Client: Which surface of the target does the binder cover?

Consultant: The target is a bacterial response regulatory domain-containing protein, and the binder covers an exposed strand edge and the helices on either side. All structures and binding effects here come from evaluating computer models, not from measurement.

Client: The target sequence is: MNHKESAMAEASDFLVLVVDDEDDIRAYLSAALEDAGFKVAAARNGREALEAVKRARPHFISLDLVMPGGSGIGFLHELRRNKEWSSIPVMVVTGHAQDDLGRADLSKALEGSLLLGPQTYLEKPVTPASYVAAVCHALKIEPPVPAPGNESDLRSEAAQLLRDVPKEKLAAVLALLKDR

The starting minibinder, 76 residues long, is: SDLSFDEMIIELIRFAREFLQKYPDKNLQLYLVFWMIDGDLDVEVIFPDAEKYPEIDKEFKKAFEEILRELKERLQ

In silico complex, binder last:
Amino acid sequence: MNHKESAMAEASDFLVLVVDDEDDIRAYLSAALEDAGFKVAAARNGREALEAVKRARPHFISLDLVMPGGSGIGFLHELRRNKEWSSIPVMVVTGHAQDDLGRADLSKALEGSLLLGPQTYLEKPVTPASYVAAVCHALKIEPPVPAPGNESDLRSEAAQLLRDVPKEKLAAVLALLKDR
Amino acid sequence: SDLSFDEMIIELIRFAREFLQKYPDKNLQLYLVFWMIDGDLDVEVIFPDAEKYPEIDKEFKKAFEEILRELKERLQ
């Protein structure tokens, strides 16, 4: 009757449009989504994004709002005015100002979103896995199980997990590590 | 009215950023997903670390729902 695997949508069923004016960021996000199995279209600005939507309606849009000339806001406005496109989910990432690749003064950058040049503020996901998980969550599909990363990634994950371990369990973890 | 829509988006992003600044040592991130249904803005918040910090997730979502409601009343 209802097969979890057959009844559930997979990443390959979905087209995600990545809109970002910075080549490296756009490639980074596109690769993360492609690695997860999504179909990906990309655009450098709001005009290209609108053309991409016209060619093939995406199921999800990852948007950098702080692009030169305010084109991200303008694009969002055009989507809102079109009944067929206004229901497409648009994701904007916001993070801790001092610890991400974006700018520390988000409100100043957004107030100047119509300005050209380096004043634009970029929001960037912390990891490809968290970005993919967010897209999957929004589309109501299960994210892929990530492969173990390199040693540096594993050490970072272990450090993060250890910070959150209750004191009672921490002793057991230390015993395990000591029992090499 | 476009400025009102833009201002609402800016205010939601500002609110999320200011909230995260309360926890500077946790490297938290929020993803805001926007879409429109019949001219009405809908917003979903995704907190990647919700399982790790359930109390922060609960605190944020409660506060975010309140500000979203207030801003929607001004949008019309």

How do they fit together?

Consultant: The binder's first strand pairs, backbone to backbone, with the target strand containing V90, V92 and T94. Its first helix lies against target I73, L76 and R80, while its second strand reaches A134 and H137.

Client: Is the D2T, Y31E, V33F mutant predicted to strengthen or weaken binding?

Consultant: Predicted to weaken it sharply, with no reliable bound structure. Binder Y31 lies against target M91, V93 and A134 and hydrogen-bonds to S130, while V33 meets P89, M91 and A138. Glutamate probably buries a charge in this greasy patch, and phenylalanine may crowd it. D2 has no lasting contact.

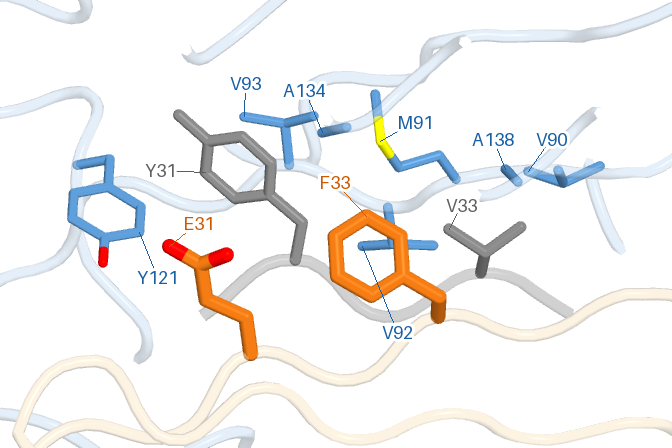
Y31E and V33F near target M91, V93, A134 and A138, with old side chains gray, new ones orange and target residues blue. Here and below, any dashes link polar atoms that lie close in one sampled model; the text counts only contacts that most of the models share.

Client: What happens to affinity with I9T and Q21R?

Consultant: Predicted affinity rises greatly, making this the best design so far. Binder T9 keeps isoleucine's contact with target L76 and adds a hydrogen bond to R80. Nearby, binder D6 gains a hydrogen bond to H77, and F5's backbone gains one to R80. Position 21 loses a glancing contact with H96, so the new polar network is the likelier cause, though neither change appears alone.

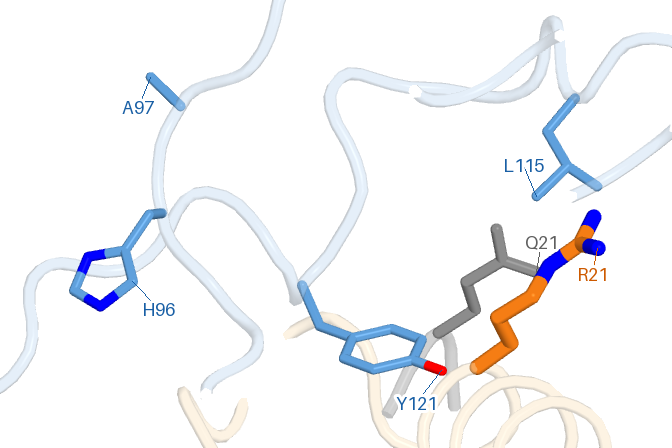
Q21R with target H96, A97, L115 and Y121.

Client: Would adding D6Q and L41W make a stronger or weaker candidate?

Consultant: Much weaker, the models suggest, and they find no convincing placement. Binder D6 hydrogen-bonds to target H77 and forms a salt bridge with R80, which neutral glutamine cannot do. L41 only grazes R80, and a bulky tryptophan might also disturb that area.

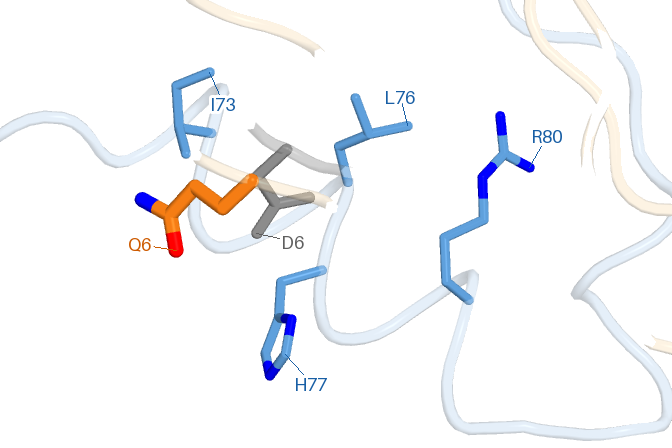
D6Q with target I73, L76, H77 and R80.

Client: If the binder carried K26Y, L30F and M36L, would binding get stronger?

Consultant: No, predicted binding stays about the same, so these are left out. Binder F30 gains backbone hydrogen bonds with target T94. L36 keeps methionine's contacts with S86 and adds one with R80, while position 26 stays clear of the target. The added contacts bring no evident net benefit.

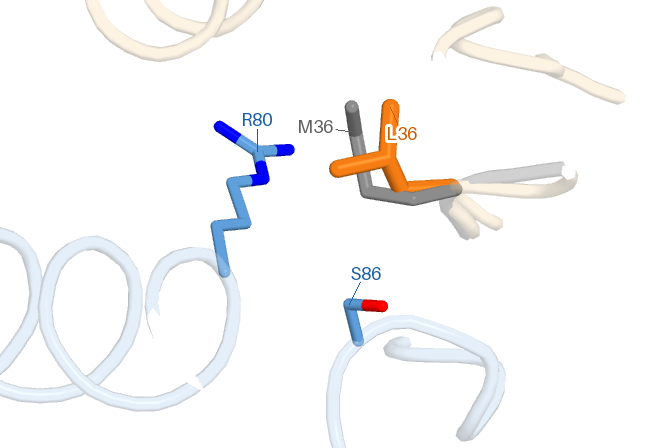
M36L with target R80 and S86.

Client: Are W35F and L41F predicted to strengthen or weaken binding?

Consultant: Predicted to weaken it. Binder F35 rests on target P89 as tryptophan does, and F41 meets R80 more fully than leucine. The contacts don't explain the loss.

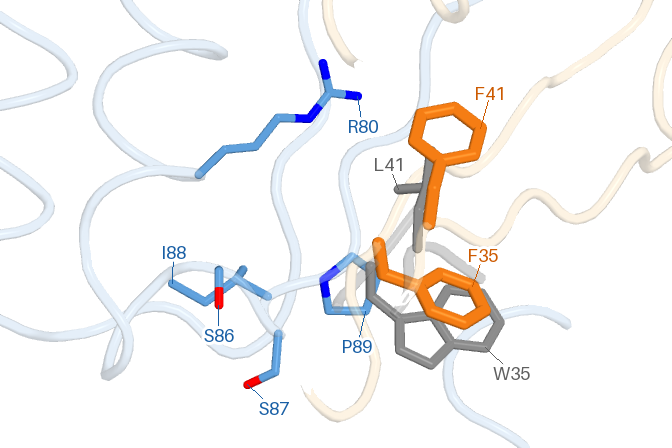
W35F and L41F with target R80, S86 and P89.

Client: What happens to affinity with D6E and N27K?

Consultant: Computed affinity falls. Binder E6 still touches target H77 but loses both that hydrogen bond and the R80 salt bridge. Glutamate keeps the charge, so its extra carbon may misplace the carboxylate. K27 only brushes E123 and K124, whereas asparagine sits against K124, so either change could contribute.

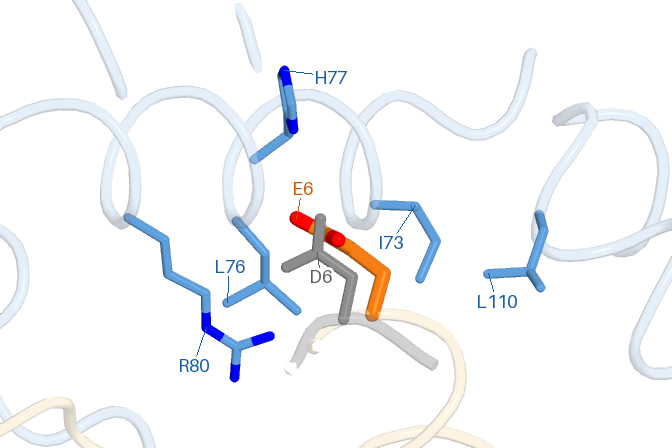
D6E with target I73, L76, H77 and R80.

Client: Would L30I and Y31F give a stronger or weaker candidate?

Consultant: Stronger, by prediction, and this becomes the best design so far. Binder F31 gives up the hydrogen bond to target S130, keeps M91, V126, Y131 and A134, and adds V93. A ring without a hydroxyl may suit this hydrophobic patch better. I30 gains backbone hydrogen bonds with T94, and its branched side chain favors strands, so the credit may be shared.

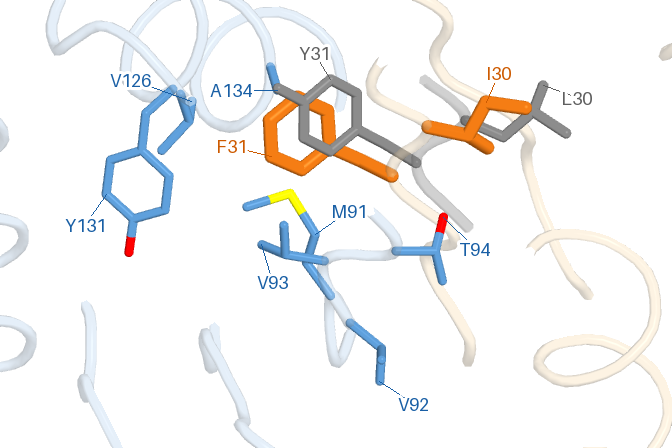
Y31F and L30I with target M91, V93, T94, Y131 and A134.

Client: With I10L and L32I, would binding get stronger?

Consultant: No, it is expected to stay about level, and neither change is kept. Binder L10 holds target I73 but loses L106. I32 keeps its backbone pairing with V92 but loses T94, which binder I13 now touches. These similar hydrophobic side chains seem mostly to redistribute the packing.

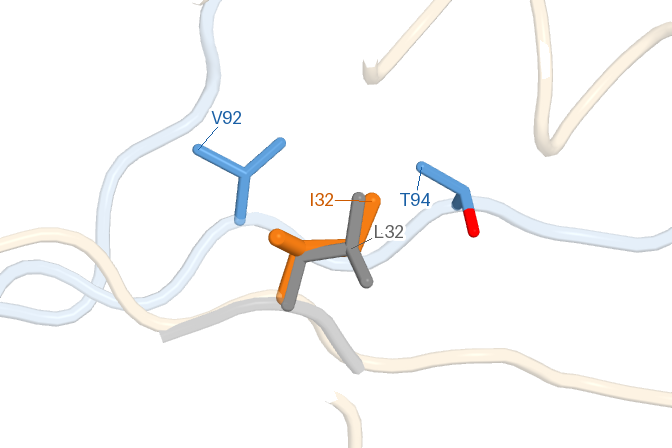
L32I with target V92 and T94.

Client: Is the D6E, K52E mutant predicted to strengthen or weaken binding?

Consultant: Predicted to weaken it greatly. Binder E6 keeps the hydrogen bond to target H77 this time, but loses I73 and, again, the R80 salt bridge. Position 52 has no lasting target contact either way. That points toward position 6, although reversing the charge at 52 could act indirectly.

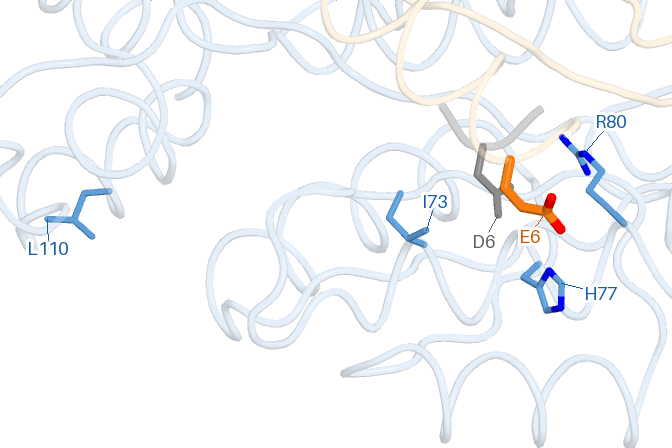
D6E with target I73, H77 and R80.

Client: What happens to affinity with D6E, I30R and F34L?

Consultant: Predicted affinity drops steeply, and no dependable complex emerges. Besides altering the aspartate that grips target H77 and R80, this mutant changes two residues on the pairing strand. Arginine brings a long, charged side chain beside T94, and leucine removes the ring lying against V92. Their effects cannot be separated.

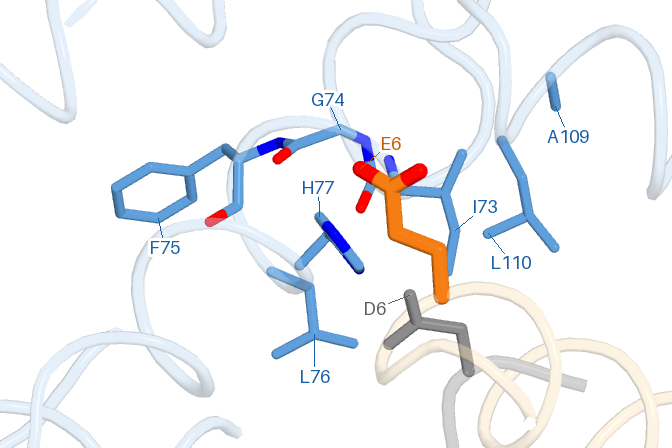
D6E laid onto the earlier design's pose, with target I73, L76 and H77.

Client: Would R14H and R21H make a stronger or weaker candidate?

Consultant: Neither; it seems equivalent in the models, so both arginines stay. Binder H14 settles against target G102, R103 and L106, and H21 against A97, where the arginines make only fleeting contacts. Binder E11 also gains a salt bridge with R103. This stretch of the target may simply contribute little.

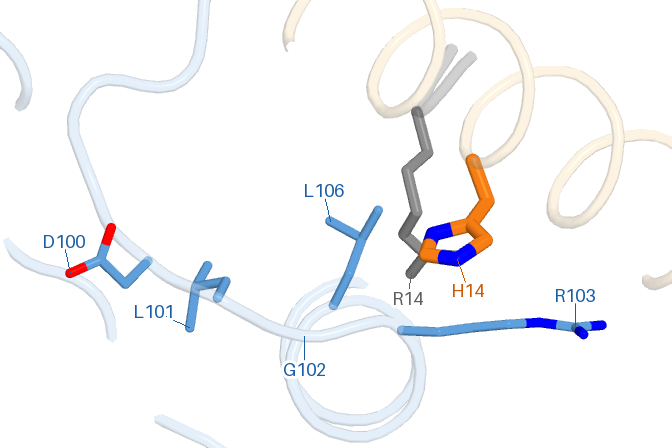
R14H with target G102, R103 and L106.

Client: If the binder carried A16S, F34Q and P48A, would binding get stronger?

Consultant: No, it is predicted to become far weaker, with no trustworthy binding arrangement. Binder A16 touches target T94, P48 touches S130, and F34 pairs with V90 while covering V92. Polar glutamine plausibly spoils that hydrophobic packing, and losing proline could loosen the binder's loop, but no single cause is established.

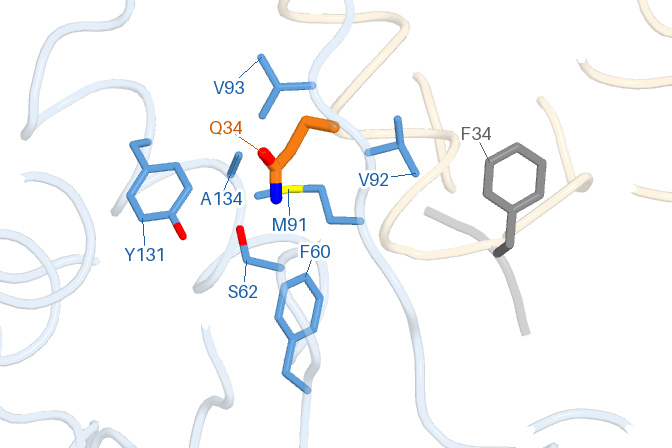
F34Q laid onto the earlier design's pose, with target F60, M91, V92 and V93.

Client: Are D2P, I13V and R17D predicted to strengthen or weaken binding?

Consultant: Predicted to strengthen it, giving a new best design so far. Binder V13 keeps target L65 and V92 with a smaller side chain. D17 gives up arginine's hydrogen bond to the D99 backbone and only skims G95 and Q98. P2 stays off the target, and binder I10 loses L106. Smaller side chains might let the helix sit more comfortably, but the contacts don't account for the gain.

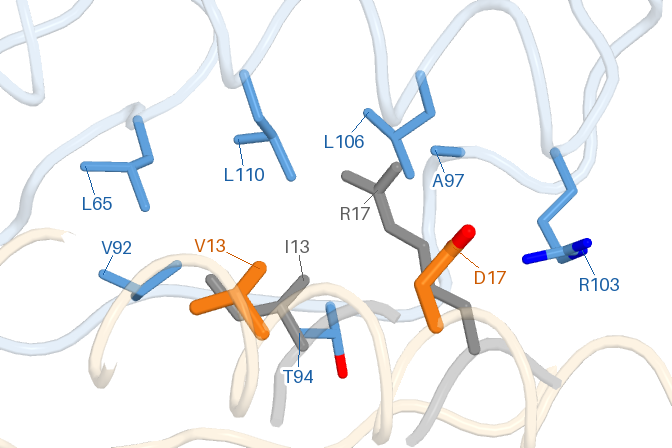
R17D and I13V with target L65, V92, T94 and A97.

Client: What happens to affinity with K26I and I30F?

Consultant: Computed affinity holds steady, so the design stays as it is. Binder F30 makes the same backbone hydrogen bonds with target T94 as isoleucine, and position 26 remains out of contact. Because those bonds use the main chain, either hydrophobic residue can apparently serve.

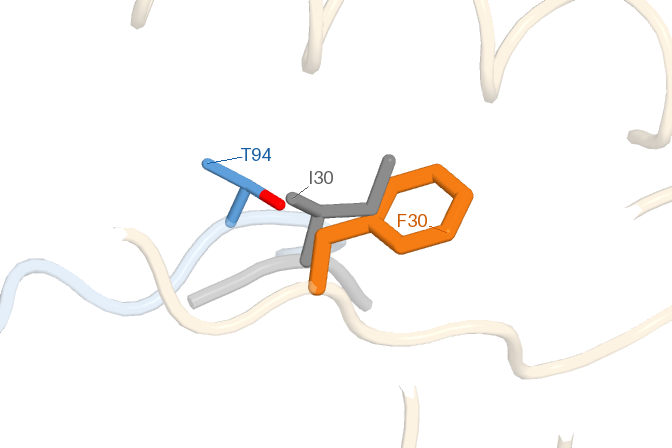
I30F with target T94.

Client: Would A16S, D42K and L75N give a stronger or weaker candidate?

Consultant: Stronger, according to the predictions, and all three are kept. Binder S16 touches target T94 as alanine does, while positions 42 and 75 have no lasting target contact. However, binder D17 and L32 gain contact with T94, and D17 hydrogen-bonds to the G95 backbone. The fit there seems to tighten, though no single change can claim it. Serine's acceptance here suggests that the earlier A16S mutant suffered from F34Q or P48A.

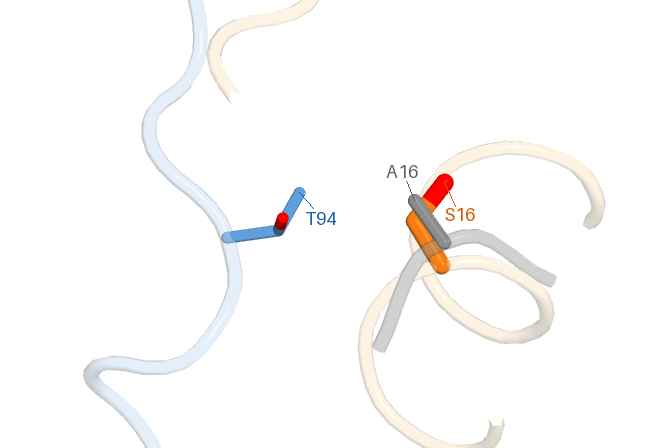
A16S with target T94.

Client: Which design is best overall?

Consultant: That last mutant, predicted to bind far better than the start, with a confidently modelled interface. It carries D2P, I9T, I13V, A16S, R17D, Q21R, L30I, Y31F, D42K and L75N.

Its sequence is: SPLSFDEMTIELVRFSDEFLRKYPDKNLQIFLVFWMIDGDLKVEVIFPDAEKYPEIDKEFKKAFEEILRELKERNQ

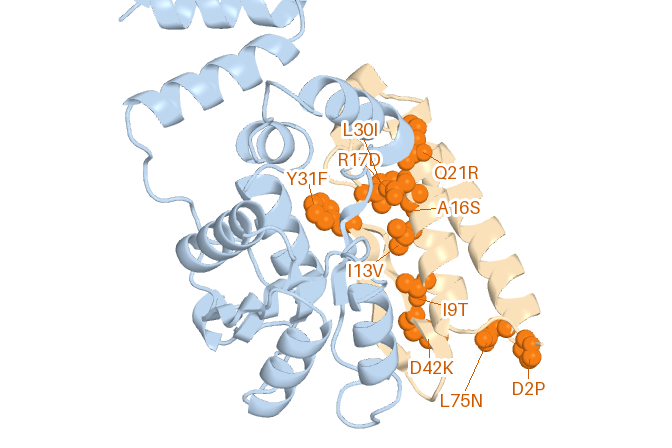
The whole final complex, with the target pale blue, the binder pale orange and side chains that differ from the start as orange spheres.

Client: What does this target want from a binder?

Consultant: The predictions favor a hydrophobic strand whose backbone pairs with target V90, V92 and T94 through binder positions 34, 32 and 30. Position 30 accepts isoleucine or phenylalanine. Around it, they favor phenylalanine at 31 against M91, V93, Y131 and A134, a compact valine at 33 against P89 and A138, and phenylalanine at 34 over V92.

On the helix, they favor short polar side chains facing target H77 and R80: aspartate at 6 and threonine at 9. Modest side chains at 13, 16 and 17 suit the surface around L65, T94 and G95. Binder E44 and I46 meet target H137 throughout the comparison of start and finish, though neither is varied.

The predictions argue against lengthening or neutralizing D6, placing charged or polar residues at 30, 31 or 34, and enlarging L41. Those warnings all come from combined changes, so each remains an inference. Extra contacts around target A97 to L106 bring no clear predicted gain.